Student: The target is a bacterial DUF4145 domain-containing protein: MELHEVYASLEKDLLNQSEIELVLLKGHLILEQAINQHLLRYIDHEKNLDSLSLMFAKKVDLLNALEGSKPNVWQEYTPYIKRINKIRNKLAHQLNFDDYHDELKSWACDVIGYTPKTLNSHTTYRNTVAKAFCFLVGFLLGVCEARKEAAGI

The starting binder is a nanobody, numbered sequentially along its chain: QVQLVESGGGLVQAGDSLRLSCAASGRTYIIFASAWFRQAPGKEREFVAAIFGRRGRTYYADSVRGRFTISKDNAKNTVNLRMNSLKSEDTAIYYCAAGSTYDDYYRSQPNKYQYWGQGTQVTVSS

In silico complex, binder last:
């Protein structure tokens, strides 16, 4: 998936979702595509990345190994990427995982850096989670673009 | 895209304080770095201050360190510059800048910021 397609998916698919579970699942998929775009700075072809058959968590570990030794803001956001992956995995593996709502609200507010006054309303809750995904995806793609510009590509 | 609008400029006396504000609208979720630059007549645009990331790490030009404070409000999508102990040398047009790419190593380079306001005049008289 090309970089501009990730931005398009972010706006069309994520911000227009009506259900919180769909926002979480699609947000996680779009986040992985943003991580893939970053990894393609190091891996010549998407086929070569795909052939590694890496799970989401392994992609995050690999990107952290490639990016983690330099002063940058990547380390600031890695904990939030790992937290949302854990929340999504719990939802995928547990019957009646109703406790995820508090965890997801907390994660989303930590990512955006404030707590909306009406967070407990369904609309505000959904929009806050979508905004958190937008923030993380925008961050990853922005770092990717900055690294390409610095390298003269 | 992203639009930036500065406010709060004006004419003040040396030693006074002034607060500039920069309001962002549009796709604000792509902003991870914000900065203030200034340009005096006949000079090139120079770095004043920057704020990076969710936690708001701050950076300052040596000429303003200790006198100016950059801050942000994530809920309102605003970035502020509080300017204390103003000097005649601070007279300039002040520009708000924002970037979706932010290696903080390049924080002082104008070409690393994709979005710019139109500027607000600050004039400091003796």
């Amino acid at each position: 998936m090309e970089l501009h397609e990730v931005y398009a998916s972010l706006e069309k698919d994520l911000l227009n979702q009506s259900e919180i579970e769909l926002v979480l699942l699609k947000g996680h998929l779009i986040l992985e595509q943003a991580i893939n775009q970053h990894l393609l700075r190091y891996i010549d072809h998407e086929k070569n990345l795909d052939s590694l058959s890496l799970m989401f968590a392994k992609k995050v570990d690999l990107l952290n190994a490639l990016e983690g030794s330099k002063p940058n803001v990547w380390q600031e956001y890695t904990p939030y990427i790992k937290r949302i992956n854990k929340i999504r995995n719990k939802l995928a593996h547990q019957l009646n995982f109703d406790d995820y709502h508090d965890e997801l609200k907390s994660w989303a507010c930590d990512v955006i850096g404030y707590t909306p006054k009406t967070l407990n309303s369904h609309t505000t809750y959904r929009n806050t989670v979508a905004k958190a995904f937008c923030f993380l995806v925008g961050f990853l793609l922005g770092v990717c673009e900055a690294r390409k510009e610095a390298a003269g590509i | 895209q992203v639009q930036l609008v500065e406010s709060g400029g004006g004419l003040v006396q040396a030693g006074d304080s002034l607060r500039l504000s920069c309001a962002a609208s549009g796709r604000t979720y792509i902003i991870f770095a914000s900065a203030w630059f200034r340009q005096a007549p006949g000079k090139e645009r120079e770095f004043v201050a920057a704020i990076f990331g969710r936690r708001g790490r701050t950076y300052y030009a040596d000429s303003v360190r200790g006198r100016f404070t950059i801050s942000k409000d994530n809920a309102k999508n605003t970035v502020n510059l509080r300017m204390n102990s103003l000097k005649s040398e601070d007279t300039a047009i002040y520009y708000c800048a924002a970037g979706s790419t932010y290696d903080d190593y390049y924080r002082s380079q104008p070409n690393k910021y994709q979005y710019w306001g139109q500027g607000t005049q600050v004039t400091v008289s003796s």

Where does it sit?

Tutor: The structures are modeled, so every binding effect here is a prediction, not a measurement. The site is mostly helical. The binder's CDR1 reaches target Y7, L10, E11 and the stretch from C134 to F139. CDR2 meets E76, Y77 and F135, while CDR3 meets F139 and R147.

Student: Take binder edits G53->F + Y102->L. In CDR2, G53 grazes target E76 and Y77; in CDR3, Y102 rests on F139. Would this design bind less well than the start?

Tutor: Yes, it is predicted to bind far less well, and it has no reliable placement. Phenylalanine may not fit where glycine sat, though either edit could be responsible.

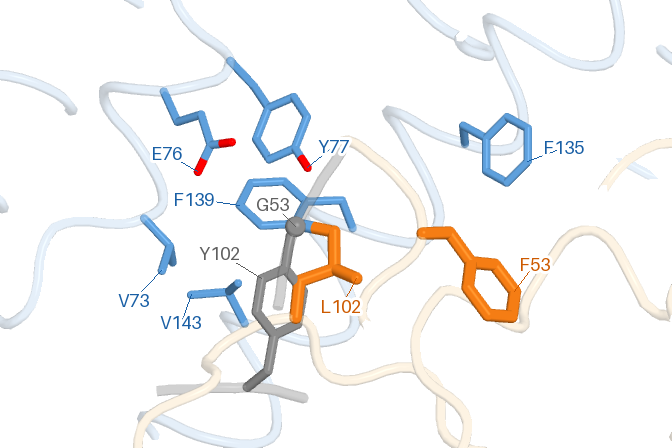
G53->F + Y102->L near target E76, Y77 and F139, with old side chains gray, new ones orange and target residues blue. These views use one predicted model apiece and draw its polar contacts as dashes; some don't hold up in repeat predictions, and the text doesn't count them.

Student: Next is S100->Q + D104->L in CDR3. S100 skims target G142, V143 and E145, and D104 has no lasting partner. I need something at least as good as the start. Does this clear that bar?

Tutor: No, it is predicted to fall short. Q100 hydrogen-bonds to target Y7 and L104 brushes P71, while binder F32 trades G138 for V73. That shift might matter, but the contacts offer no clear explanation.

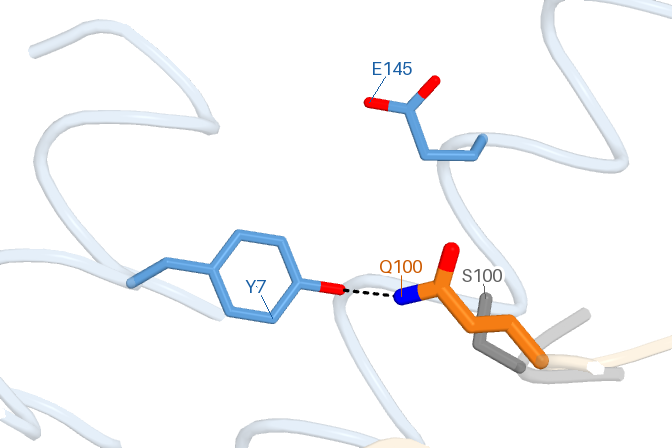
S100->Q with target Y7 and E145.

Student: Consider Y29->V + F32->L in CDR1. Y29 lies against target L10 and C134 and hydrogen-bonds to E11; F32 covers F135, G138 and F139. Does this bind more tightly?

Tutor: No, the prediction is far less tightly, with no dependable pose. Both rings are gone and valine cannot reach E11 with a hydrogen bond, so the loop probably loses its grip.

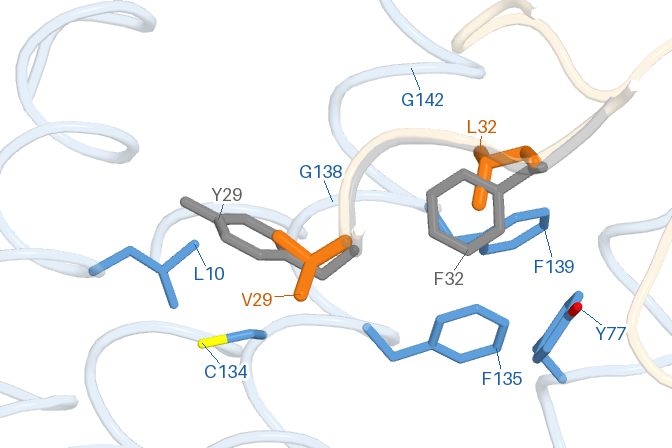
Y29->V + F32->L laid onto the earlier pose, near target L10, C134, F135 and F139.

Student: I31->L + F32->Y changes that same F32, plus a neighbor that only brushes target F135. Is it likely to harm binding?

Tutor: Yes, it is predicted to be harmful, and its placement is uncertain. The added hydroxyl may crowd a snug spot, although leucine could also reshape the loop.

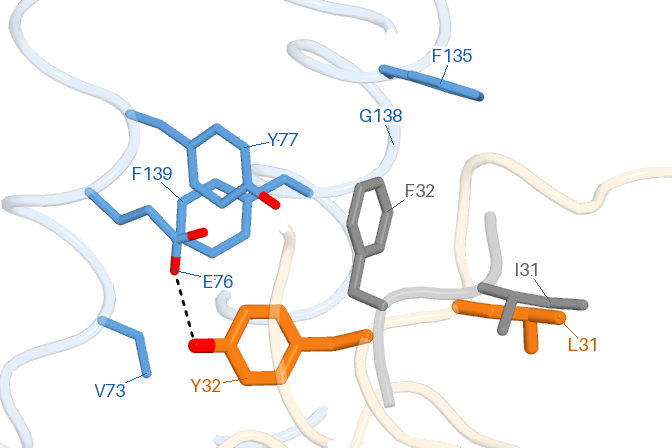
I31->L + F32->Y near target Y77, F135 and F139.

Student: In CDR2, R55 lies along target E76, with a salt bridge and a backbone hydrogen bond, while R57 skims N72, V73 and E76. Is binding diminished by R55->G + R57->Y?

Tutor: Yes, predicted binding is diminished, and no convincing pose emerges. Removing both positive charges beside an acidic residue is a plausible cause.

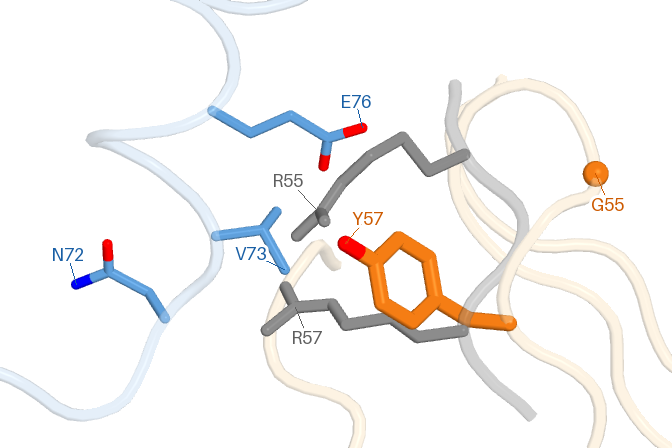
R55->G + R57->Y beside target N72, V73 and E76.

Student: Does S100->R + Y102->D hurt binding? Again, S100 only skims the target around E145, and Y102 rests on F139.

Tutor: No, it is predicted to help, so this becomes the working design. R100 forms a salt bridge with target E145, D102 sits against V73, and binder F32 gains Y77. Charge pairing may contribute, but so may the smaller residue at 102.

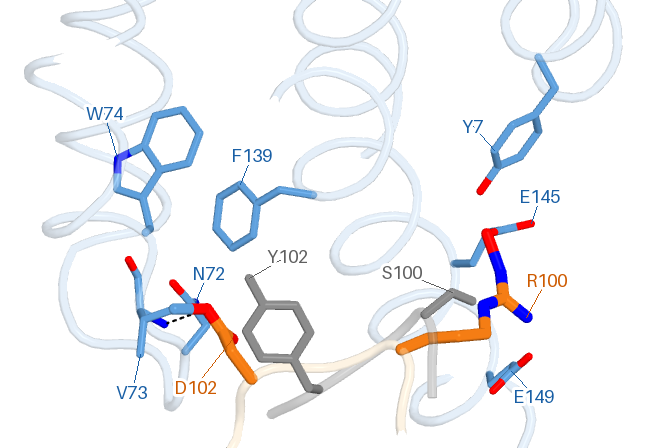
S100->R + Y102->D near target V73, F139, E145 and E149.

Student: F32 now touches target Y77, F135, G138 and F139. R54, in CDR2, leans on Y77 and Y80, hydrogen-bonds to Y80, and makes backbone hydrogen bonds with E76 and Y77. Would F32->H + R54->P bind less well than the working design?

Tutor: No, it is predicted to bind far better, and both edits carry forward. H32 keeps ring contact with Y77, F135 and F139, adding hydrogen bonds to Y77 and the backbone of F135 and F139. P54 nestles against E76, Y77, Y80 and F135. Histidine probably satisfies polar groups within an aromatic patch, and proline may stiffen CDR2, but their contributions cannot be separated.

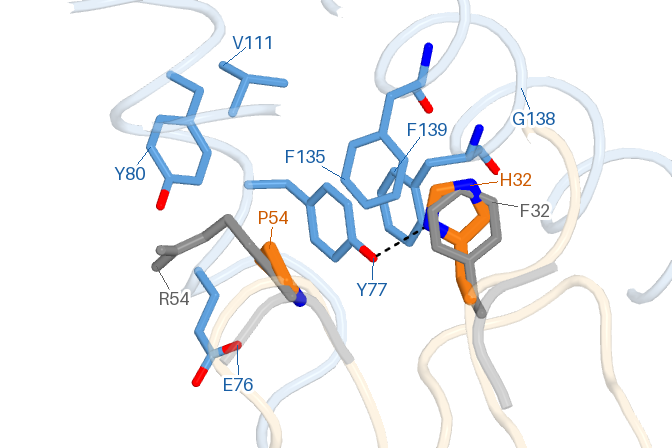
F32->H + R54->P among target E76, Y77, Y80, F135 and F139.

Student: What about Y29->G + I31->V? Y29 touches target L10, C134 and G138 and hydrogen-bonds to E11; I31 still grazes F135. Does it at least match the working design?

Tutor: No, it falls far short in the prediction and has no trustworthy pose. Losing the entire tyrosine side chain seems likelier to matter than trimming isoleucine.

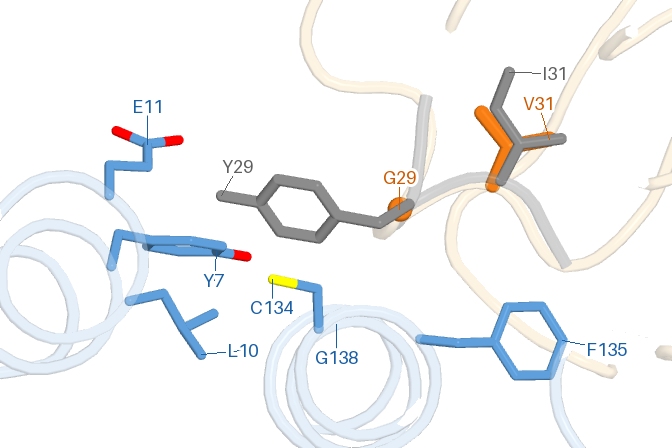
Y29->G + I31->V laid onto the earlier pose, near target L10, E11, C134 and F135.

Student: R55 now simply rests against target E76, and T101 in CDR3 against V143. Does R55->G + T101->V bind more tightly?

Tutor: No, it is expected to bind about as tightly, so the working design stands. V101, shaped much like threonine, keeps V143, while G55 just brushes E76. R55 had already lost its salt bridge, which may explain why glycine is tolerated here.

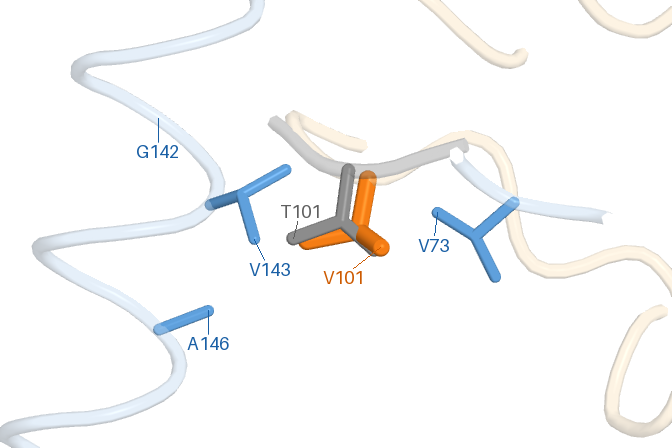
T101->V near target G142, V143 and A146.

Student: Is R27->I + H32->S likely to be harmful? R27, in CDR1, forms a salt bridge with target E11, and H32 is hydrogen-bonded among Y77, F135 and F139.

Tutor: Yes, very harmful by prediction. I27 finds no stable partner, S32 merely grazes G138, and binder Y29 loses E11 and G138. Isoleucine has no charge and serine is probably too short, so CDR1 seems to loosen at both positions.

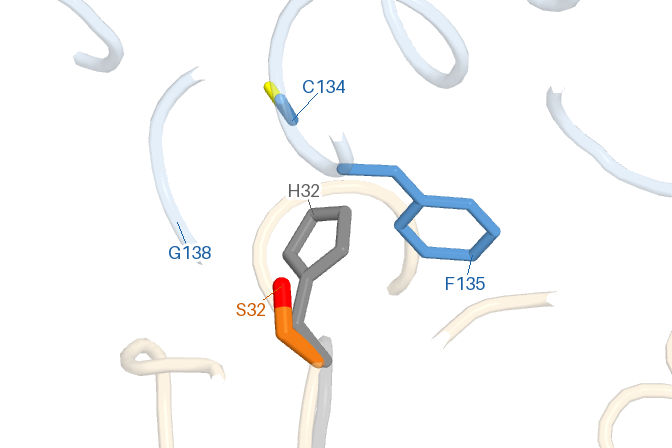
H32->S near target C134, F135 and G138, with the old binder laid onto the new pose.

Student: P54 sits against target E76, Y77, Y80 and F135. D102 touches Y77 and F139, close to the like charge of E76. Is binding diminished by P54->Y + D102->V?

Tutor: Yes, modeled binding is diminished. Y54 keeps those neighbors and adds hydrogen bonds involving the backbone, while V102 touches only F139. However, binder H32 loses its bond to the F135 backbone, Y29 loses G138, and R57 loses E76. The new residues may disturb how the loops settle.

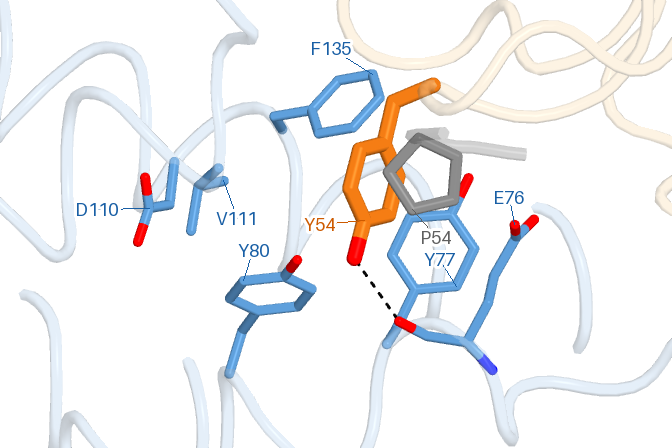
P54->Y among target E76, Y77, Y80 and F135.

Student: Does Y29->W + H32->F hurt? Y29 hydrogen-bonds to target E11, and H32 to Y77 and the backbone of F135 and F139.

Tutor: Yes, it is predicted to hurt badly. W29 touches L10, E11, L15 and C134, and F32 covers F135, G138 and F139, but those hydrogen bonds vanish. Binder P54 also loses E76 and Y80. A ring alone appears insufficient for this pair of positions.

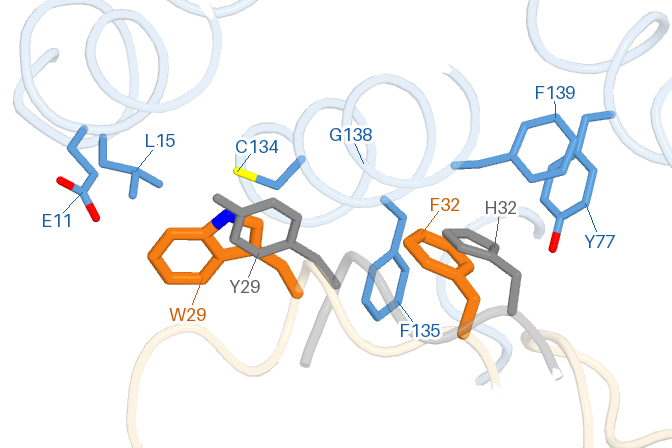
Y29->W + H32->F near target E11, L15, Y77, F135 and F139.

Student: R100 lies on target G142 and forms salt bridges with E145 and E149; T101 touches V143. Would R100->G + T101->G bind less well?

Tutor: No, it is predicted to bind about as well, and the working design stays. The glycines make only glancing contact, but binder I30 gains G138, D102 gains V143 and Q114 gains A146. Rearrangement may compensate, and those salt bridges look dispensable here.

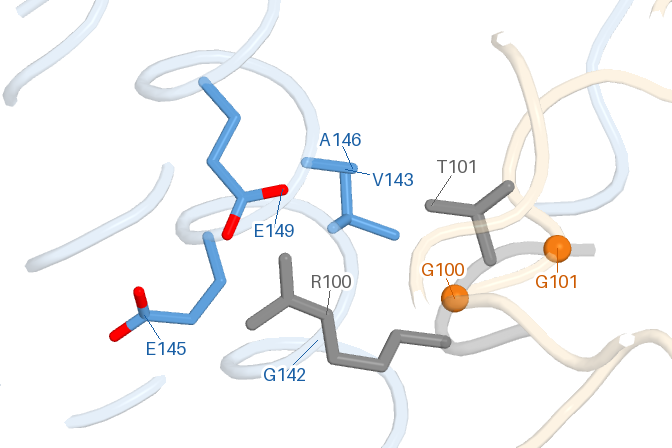
R100->G + T101->G near target G142, V143, E145 and E149.

Student: R27->Y + Y29->Q replaces the salt bridge to target E11 and the ring lying against L10, E11, C134 and G138. Does it hold its own against the working design?

Tutor: No, it is predicted to fall well short. Y27 touches Y7 and A8, Q29 touches K131, and both hydrogen-bond to E11. Those bonds apparently cannot replace the lost charge pair and the ring against L10 and C134.

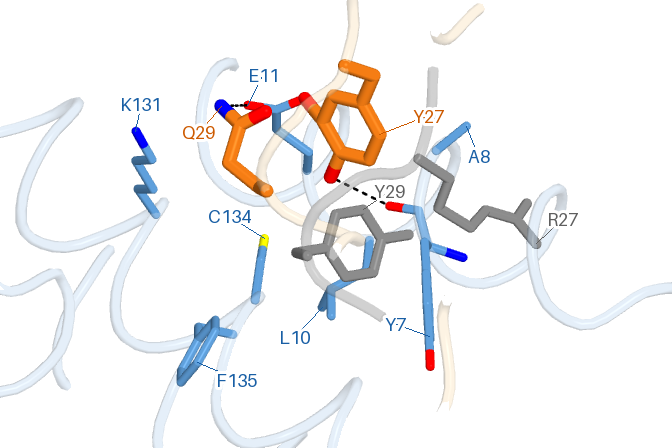
R27->Y + Y29->Q near target Y7, L10, E11, K131 and C134.

Student: R55 rests on target E76, while Y105 in CDR3 makes no lasting contact. Does R55->K + Y105->P bind more tightly?

Tutor: Yes, more tightly in the prediction, making it the new working design. P105 settles against target P71, while K55 has no regular partner. Proline may steady CDR3, though neither edit is isolated. Binder D102 also stops crowding E76, but that happened with the glycine pair too, without a predicted gain.

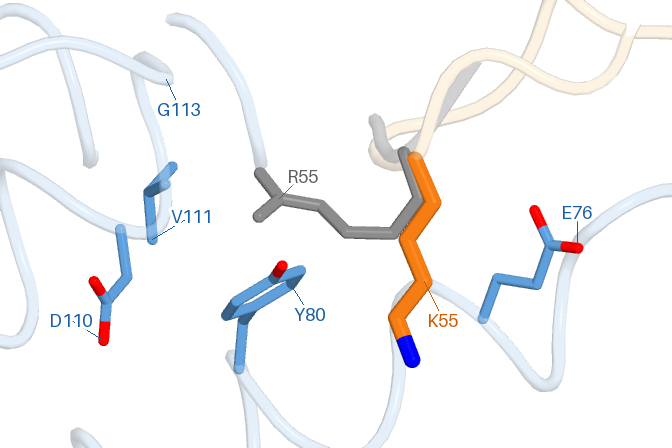
R55->K near target E76, Y80 and D110.

Student: F52, in CDR2, leans on target V73, and R107, in CDR3, skims P71, N72 and V73. Is F52->V + R107->S likely to be harmful?

Tutor: No, it is predicted to be roughly neutral, and is not carried forward. V52 only brushes V73 and S107 has no consistent contact, while binder P54 regains F135. The original contacts are probably peripheral.

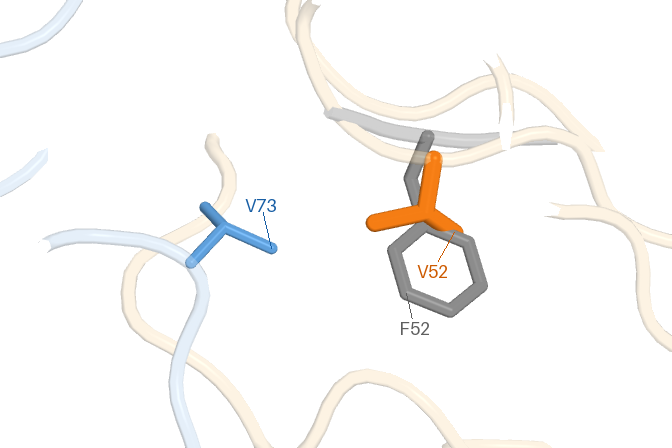
F52->V beside target V73.

Student: Which design is best overall?

Tutor: The one with F32->H + R54->P + R55->K + S100->R + Y102->D + Y105->P. It has a confidently modeled interface and is predicted to bind far better than the start: QVQLVESGGGLVQAGDSLRLSCAASGRTYIIHASAWFRQAPGKEREFVAAIFGPKGRTYYADSVRGRFTISKDNAKNTVNLRMNSLKSEDTAIYYCAAGRTDDDPYRSQPNKYQYWGQGTQVTVSS

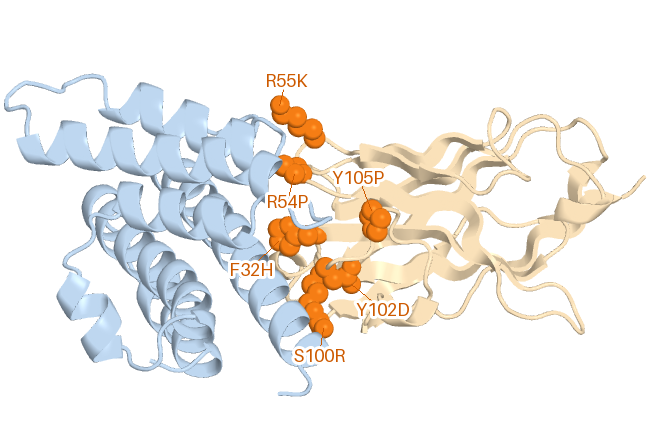
The final complex, with the target pale blue, the binder pale orange and side chains changed from the start as orange spheres.

Student: So what does this target want from a binder?

Tutor: Edits came in pairs, so single-position lessons are inferences. The predictions favor rings that also hydrogen-bond in CDR1: tyrosine at binder 29, against target L10, C134 and E11, and histidine at 32, among Y77, F135 and F139. They favor keeping arginine at 27 beside E11, and compact proline at 54 against E76, Y77 and Y80.

Around that core, the best design has P105 against target P71, and pairs R57 with E76, R100 with E149 and D103 with R147. Binder positions 52, 55, 100, 101 and 107 look more forgiving.

The predictions argue against replacing Y29 or H32, and suggest caution with bulky residues at 53 and 54 or with removing both positive charges near target E76. New contacts do not appear to pay when they come at the expense of CDR1's hold.